Student: The target is an HAD-IA family hydrolase from Actinomycetota.

Target sequence: MPLVLPCAAVLFDNDGVLVDSKAAGNIAWTRWSHARGLDPAAVLTGVHGRRSRETVALFLAADLVDEATAEIDLLELGQSGTTIAVPGAAVLMGAIPDVARALVTSASRDLAVTRLRAAGVPVPATVVAAEHVSAGKPDPEPYLLAAQRLGVDPSACVVLEDSDNGILSARAAGVGAVLGVSASAVGLGCDAVVRDLSGVRWTGAGLELEPELERSPEPVRTT

Starting minibinder: HDDVDENEDEINRDILRILLRRVERMLKSSDEDEESRIILRKLRRLIKKLLRNGASPESIKRIIELIIMVFEGDNDEAFAAIEEFAAAA

A model of the two together, with the target as the first chain:
């Protein structure tokens, strides 16, 4: 049975939602880790849903963070040309007018836009990237800023996410619904989870989808 | 001529323009010593040449490696690698 999520705007995470950048990111972070004598497995555990600066700060002293972040950003950029789209991402993004869509990413603007272009996904006019916020996901700031820039109430937005930090960020922002993308989002409190975006359609007033992996029952309100 | 080939060429140019802006920002910084500034000016010239003549993903990878050598203070390695790259380009 198709599910309809009414919304005035759609706020998209990038990596794992619109683009598949995991293999490229793993190469870049593994090289970065080896150059610094760090265990790549430990570093990669901390990457998903975080800004590069925040991941670097988990492993290095404060006075090393700026340079080390600049280095991983370059390494990720160098790997970005082979990024591919999540199925359906280009069609869905292209169907939503610019006033009703935004990108909200833990990556830098340059890396996120390069990944979208390499994947053939339209770049929305509104992009909230790592450098635009004081606090990244799971803080609500990135999604609050995106809603503000579109001129819509967060409760009228639907967020597409695949990460625990991103889902927590969206919930803390008070968005109207969270649509999880891929198996990574299962069990993390999304309203529904889809496998990819190939069955997700913009209706002009919301999203229509089949909740292939998960559908949360409607919450019971208590007063 | 192919849509895929045209998109790859545009992505390579976009990456080179990002790298050029990074090098120019580093040149404006007071944190870089004179040896590093000489290397960065050579890198700027090489990136501009690649933007005019076209570049490959391999050329982009080499430019990134050179910038990282500057970050790490490996100036002797960076000088040698730039001269080798400039002679080939």
């Amino acid at each position: 049975m198709p599910l309809v999520l009414p919304c005035a705007a759609v706020l998209f995470d990038n990596d794992g939602v619109l683009v598949d950048s995991k293999a490229a990111g793993n190469i870049a972070w593994t090289r970065w880790s080896h150059a610094r004598g760090l265990d790549p497995a430990a570093v990669l555990t901390g990457v998903h849903g975080r800004r590069s600066r925040e991941t670097v700060a988990l492993f290095l002293a404060a006075d090393l963070v700026d340079e080390a972040t600049a280095e991983i950003d370059l390494l990720e950029l160098g790997q970005s040309g082979t990024t591919i789209a999540v199925p359906g991402a280009a069609v869905l993004m292209g169907a939503i007018p610019d006033v009703a869509r935004a990108l909200v990413t833990s990556a830098s603007r340059d890396l996120a836009v390069t990944r979208l272009r390499a994947a053939g996904v339209p770049v929305p006019a509104t992009v909230v990237a790592a450098e635009h916020v004081s606090a990244g996901k799971p803080d609500p700031e990135p999604y609050l800023l995106a809603a503000q820039r579109l001129g819509v109430d967060p409760s009228a937005c639907v967020v597409l996410e695949d990460s625990d930090n991103g889902i927590l960020s969206a919930r803390a922002a008070g968005v109207g619904a969270v649509l999880g993308v891929s198996a990574s989002a299962v069990g993390l409190g999304c309203d529904a989870v889809v496998r990819d975006l190939s069955g997700v359609r913009w209706t002009g007033a919301g999203l229509e989808l089949e909740p292939e992996l998960e559908r949360s029952p409607e919450p019971v309100r208590t007063t | 001529h192919d849509d895929v080939d045209e998109n790859e060429d545009e992505i390579n140019r976009d990456i080179l323009r990002i790298l050029l802006r990074r090098v120019e920002r580093m040149l404006k910084s007071s944190d870089e010593d004179e040896e590093s500034r000489i290397i960065l000016r050579k890198l700027r010239r090489l990136i501009k040449k690649l933007l005019r003549n076209g570049a490959s993903p391999e050329s982009i990878k080499r430019i990134i490696e050179l910038i990282i050598m500057v970050f790490e203070g490996d100036n002797d390695e960076a000088f040698a690698a730039i001269e080798e790259f400039a002679a080939a380009a």

Tutor: All the structures and binding outcomes we discuss are computed by a model rather than measured.

Student: What happens with N7V and I11M in the binder's first helix?

Tutor: This mutant underperforms the starting design in silico by a wide margin. Originally, I11 rests against the target's R117 and A118, which N7 only grazes. The mutant cannot be placed reliably on the target, so there are no new contacts to interpret, and neither substitution can be singled out.

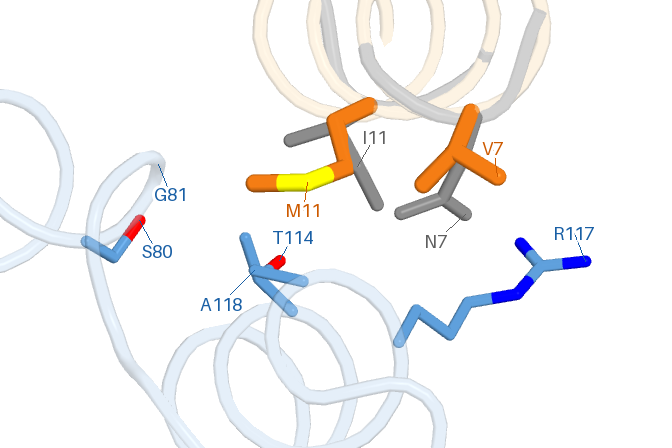
N7V and I11M laid onto the earlier pose near target R117 and A118, with old side chains gray, new ones orange and target residues blue. Only one of the repeated predictions is pictured each time, with dashes for its possible hydrogen bonds; the text counts only contacts that most of the models share.

Student: What about N7H with E65D?

Tutor: That is expected to be a stronger binder. H7 lies against target A118 and hydrogen-bonds to its backbone, while in helix 3, D65 keeps the salt bridge E65 made to target R31. The histidine's new contact is a plausible cause, though the substitutions come together. This mutant becomes the running best.

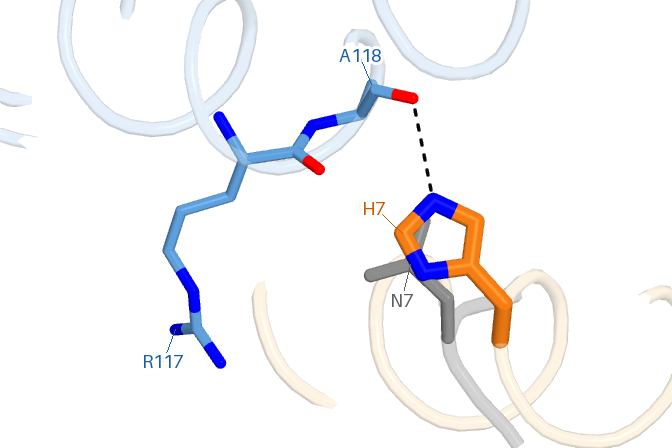
N7H beside target R117 and A118.

Student: And D14W on top of those?

Tutor: It is expected to bind far more weakly. D14, in helix 1, forms a salt bridge with target R117, and with tryptophan the model finds no dependable pose. Losing the charge while adding a bulky ring may be more than this site tolerates.

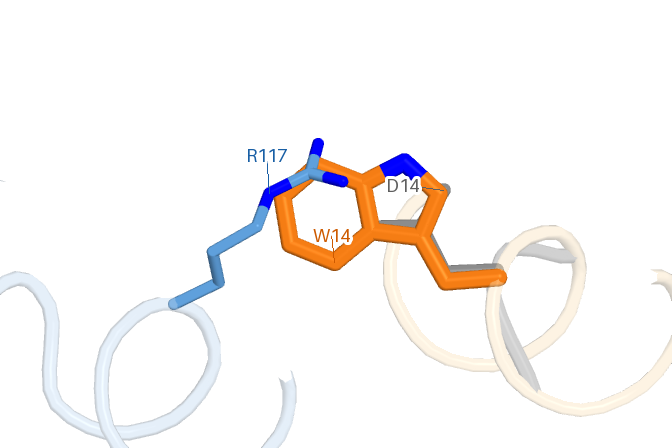
D14W laid onto the earlier pose, with target R117.

Student: How do F71E and E72R in helix 3 fare?

Tutor: They outperform the running best in silico, and both are carried forward. F71 lay against the target's E67, A70, E71 and L74, whereas the new glutamate makes only glancing contact. Binder E72 sat close to the like-charged target E71, and R72 removes that pairing, though it hardly reaches the target. Binder R22 also gains a hydrogen bond to the backbone of target A70. Relief of repulsion may outweigh the lost packing.

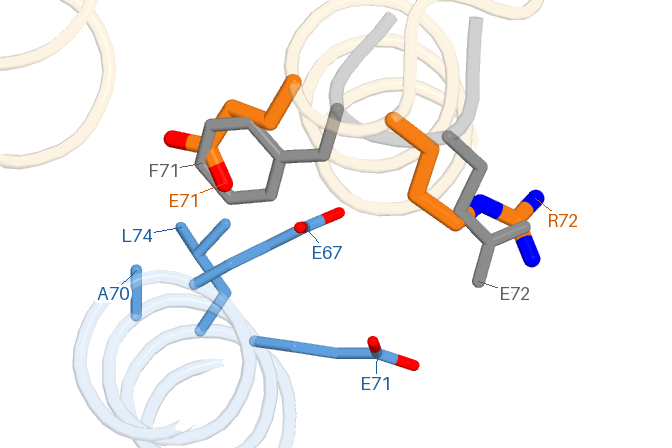
F71E and E72R with target E67, A70, E71 and L74.

Student: What does K61N do?

Tutor: The prediction is a stronger binder, so N61 joins the running best. In helix 3, K61 only brushed target Q79, and asparagine brushes G78 and Q79. Such faint contacts do not explain the gain.

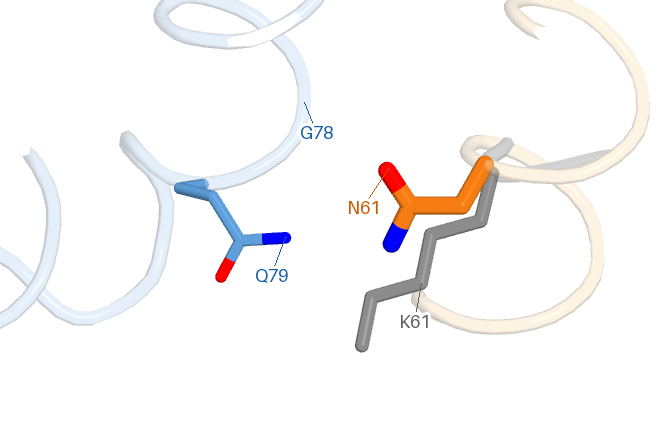
K61N near target G78 and Q79.

Student: Suppose we add I68M and R72W.

Tutor: That mutant underperforms in silico. I68 sits against the target's E71 and L75, but methionine keeps only L75. W72 settles against target R36 and E71, giving up a positive charge beside acidic residues. Either change could be responsible, and neither is kept.

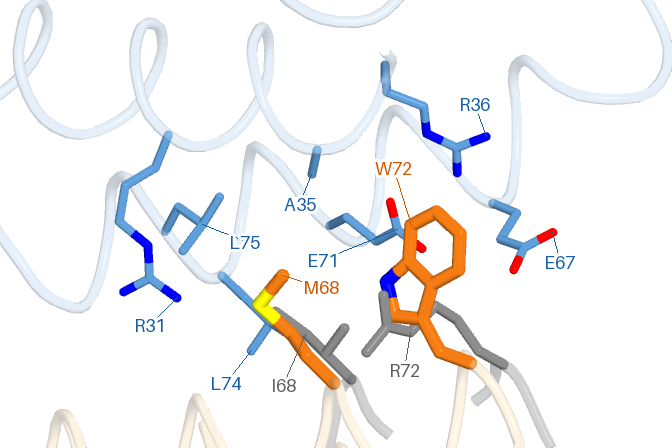
I68M and R72W with target residues including R36, E71 and L75.

Student: And I11E with R21H, both in helix 1?

Tutor: A much weaker binder is expected. E11 still touches target A118 but no longer R117. H21 has no lasting target contact, so R21's salt bridge to target D110 is gone, and binder L19 also leaves target L77. Both the charge introduced at a packing site and the broken bridge are plausible costs.

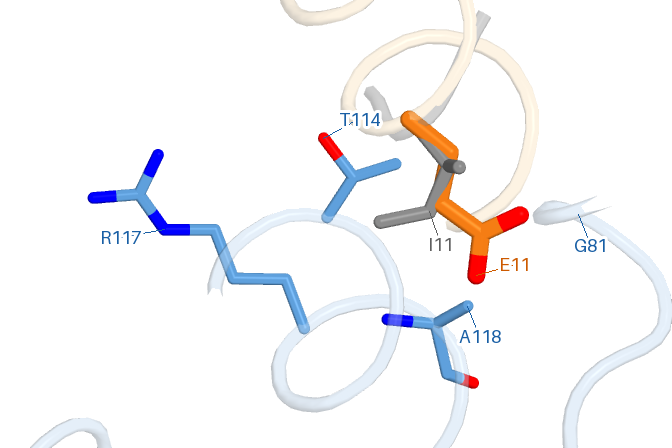
I11E with target G81, T114, R117 and A118.

Student: How about I15V and R22K?

Tutor: In silico, this performs about as well as the running best, which stays unchanged. Further along helix 1, V15 keeps I15's contact with target L77 but loses T114. K22 still lies against target L74, without R22's hydrogen bond to A70, and binder L19 loses L77. Those lost contacts appear dispensable here.

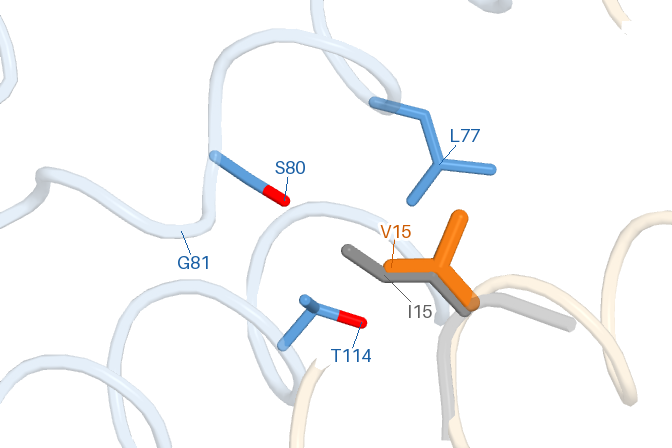
I15V with target L77, S80, G81 and T114.

Student: What comes of I11V with R72K?

Tutor: Expected binding is essentially unchanged, and the pair is not adopted. The smaller V11 keeps target A118 and loses R117. K72 forms a salt bridge with target E71, which R72 scarcely reached, but also approaches the positive target R36. The effects may be small, or they may cancel.

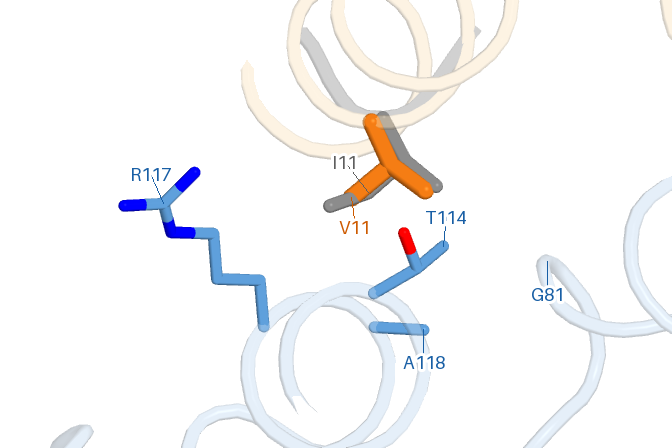
I11V with target G81, T114, R117 and A118.

Student: And I11R alone?

Tutor: It underperforms heavily in silico. R11 touches target G81 and A118 and hydrogen-bonds to the G81 backbone, but loses isoleucine's contact with R117. Binder H7 also loses the hydrogen bonds it makes in the running best to the backbone of target R117 and A118. Since the valine mutant holds level while those with methionine, glutamate or arginine fall, I infer that this site prefers a compact, branched hydrophobic residue, although only arginine is tested alone.

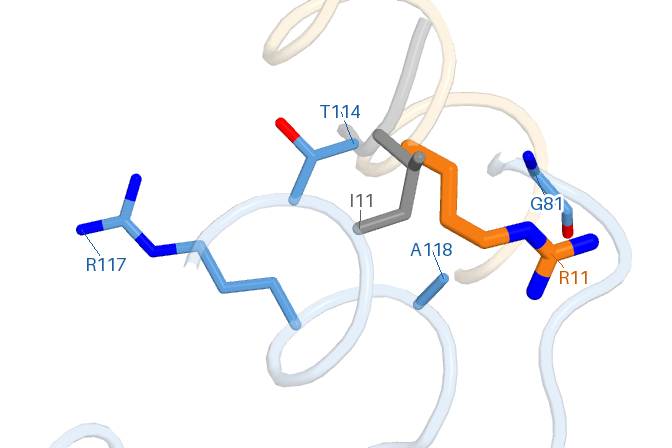
I11R with target G81, T114, R117 and A118.

Student: What if R72K comes with E71I in the binder?

Tutor: This combination is expected to be a stronger binder and becomes the running best. I71 leans on target E67, which the glutamate only skimmed. K72 also touches E67 and bridges to target E71, though it is again near R36. Binder I68 gains target L74, while R22 loses its bond to A70. Removing an acid from beside an acidic patch makes chemical sense, but E71I is not isolated, so the credit belongs to the pair.

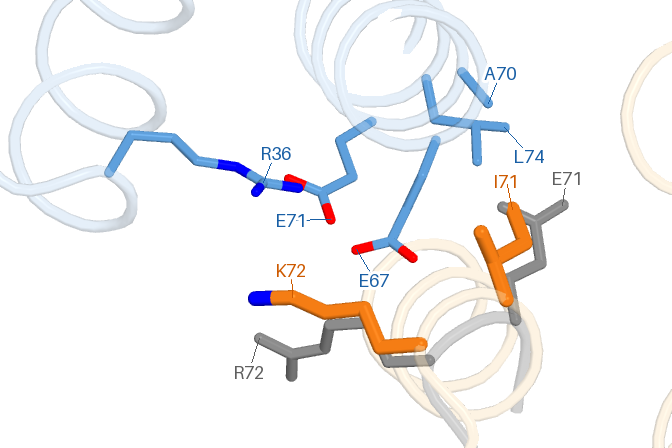
E71I and R72K with target R36, E67, A70, E71 and L74.

Student: What is the result of D14I?

Tutor: It underperforms the running best in silico. Isoleucine lies against target R117 but cannot replace the aspartate's salt bridge. Binder H7 loses its bond to the R117 backbone, and K72 loses both its bridge to target E71 and its closeness to R36. The missing charge pair at position 14 may contribute, and D14 stays.

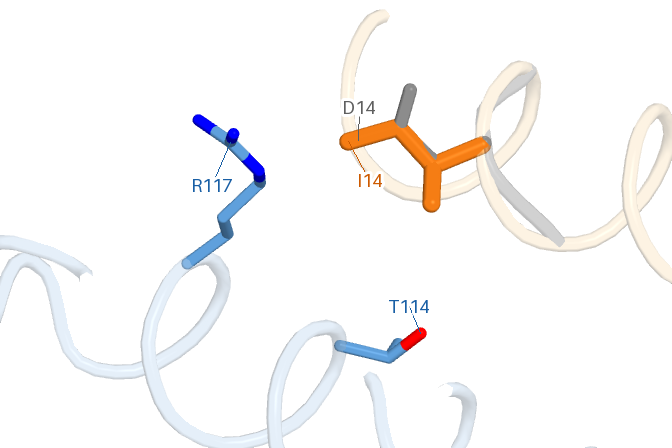
D14I with target T114 and R117.

Student: And I64V in helix 3?

Tutor: It is expected to bind about equally well, so the running best stands. V64 keeps I64's contact with target L74 and adds L75. Binder N61 gains a hydrogen bond to target Q79, while K72 loses its salt bridge. Either branched side chain seems to suit these leucines.

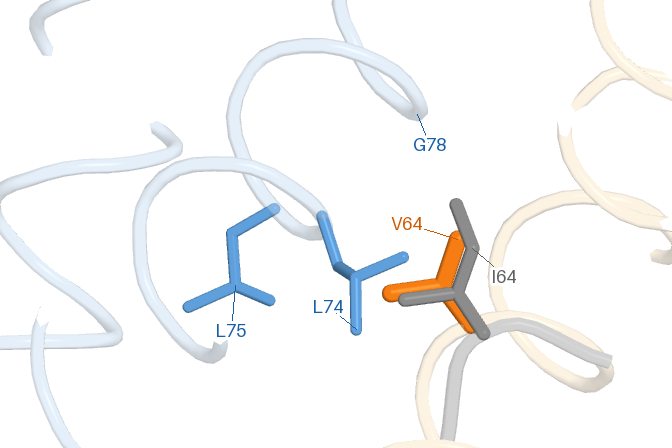
I64V with target L74, L75 and G78.

Student: How do E24N and S29D compare?

Tutor: They make no real difference in silico and are left out. Binder position 24, in helix 1, and position 29, in a loop, have no persistent target contact before or after. K72 again loses its bridge to target E71, along with its proximity to R36, which suggests that bridge is not essential.

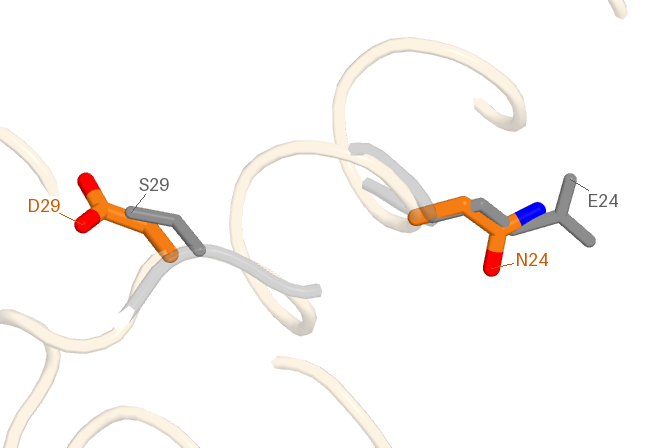
E24N and S29D, with no target residue close enough to draw.

Student: What about D14I and I64V together?

Tutor: Expected binding is roughly level with the running best, which remains in place. I14 again trades the salt bridge for packing against target R117, V64 touches target L74 and L75, and binder K72 moves away from target R36. The contacts do not clearly explain why D14I costs something alone but not here. Evidently the model does not always need that bridge.

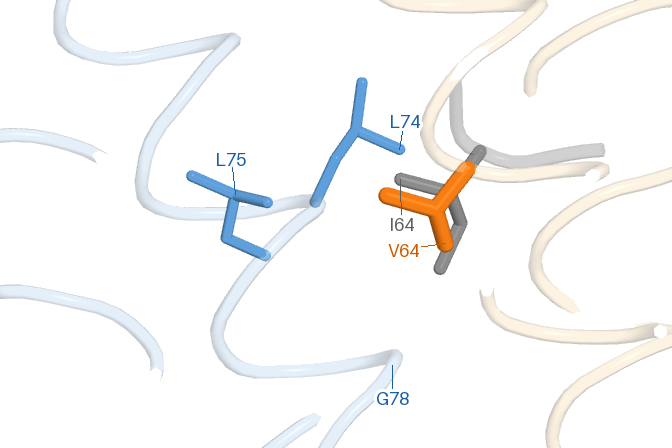
I64V, from the mutant also carrying D14I, with target L74, L75 and G78.

Student: And I18N with I68V?

Tutor: The mutant is expected to be a far weaker binder. In helix 1, N18 keeps I18's contacts with target L77 and D110 and adds a hydrogen bond to D110. V68 retains target E71 but loses L74 and L75. A polar group against a leucine and the lost leucine packing could each hurt, and the new bond does not rescue the pair.

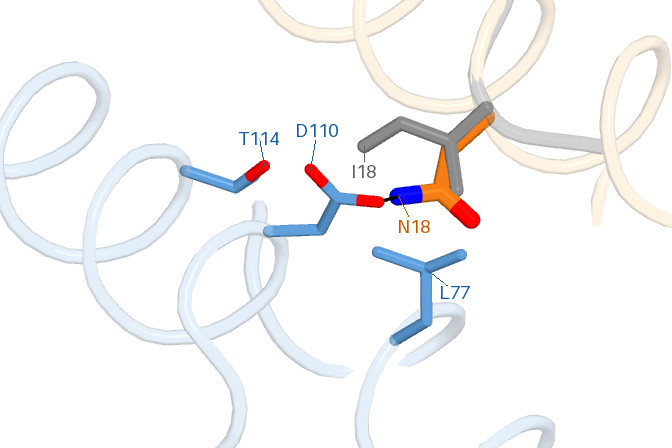
I18N with target L77, D110 and T114.

Student: Which design is best overall?

Tutor: The one carrying N7H, K61N, E65D, F71I and E72K relative to the start. It far outperforms the starting design in silico, and its interface is predicted with confidence.

Final sequence: HDDVDEHEDEINRDILRILLRRVERMLKSSDEDEESRIILRKLRRLIKKLLRNGASPESINRIIDLIIMVIKGDNDEAFAAIEEFAAAA

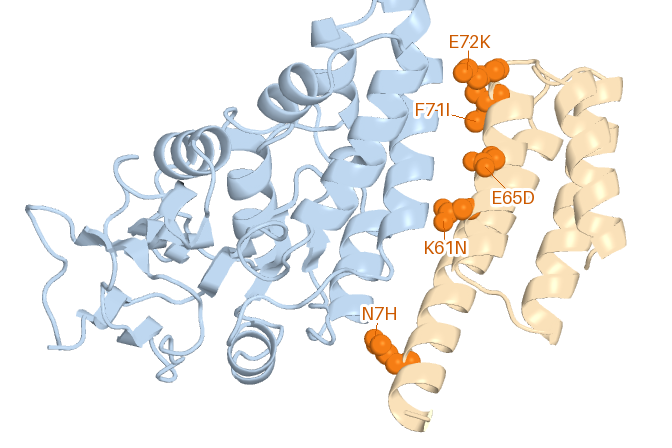
The final complex, with the target pale blue, the binder pale orange and side chains that differ from the start as orange spheres.

Student: So what does this target want from a binder?

Tutor: The predictions favor hydrophobic packing on the target's L74, L75 and L77. Binder I15, I18 and L19 cover L77, while I64, I67, I68 and R22 meet L74, with I68 also reaching L75. Position 11 is best kept compact and hydrophobic against target R117 and A118, with H7 bonding to their backbone. Valine appears tolerated at 11, 15 and 64.

Around this core, the favored design pairs opposite charges: binder D14 with target R117, R21 with D110, and D65 with R31. Facing the target's E67 and E71, the predictions favor isoleucine at 71 together with lysine at 72, rather than acids. They also prefer asparagine to lysine at 61, for unclear reasons.

They disfavor arginine at 11 and tryptophan at 14. Methionine or glutamate at 11, asparagine at 18, histidine at 21, methionine or valine at 68 and tryptophan at 72 also deserve caution, though each appears only alongside another substitution. An added hydrogen bond is no guarantee of stronger predicted binding, particularly when it replaces a well-fitting hydrophobic side chain.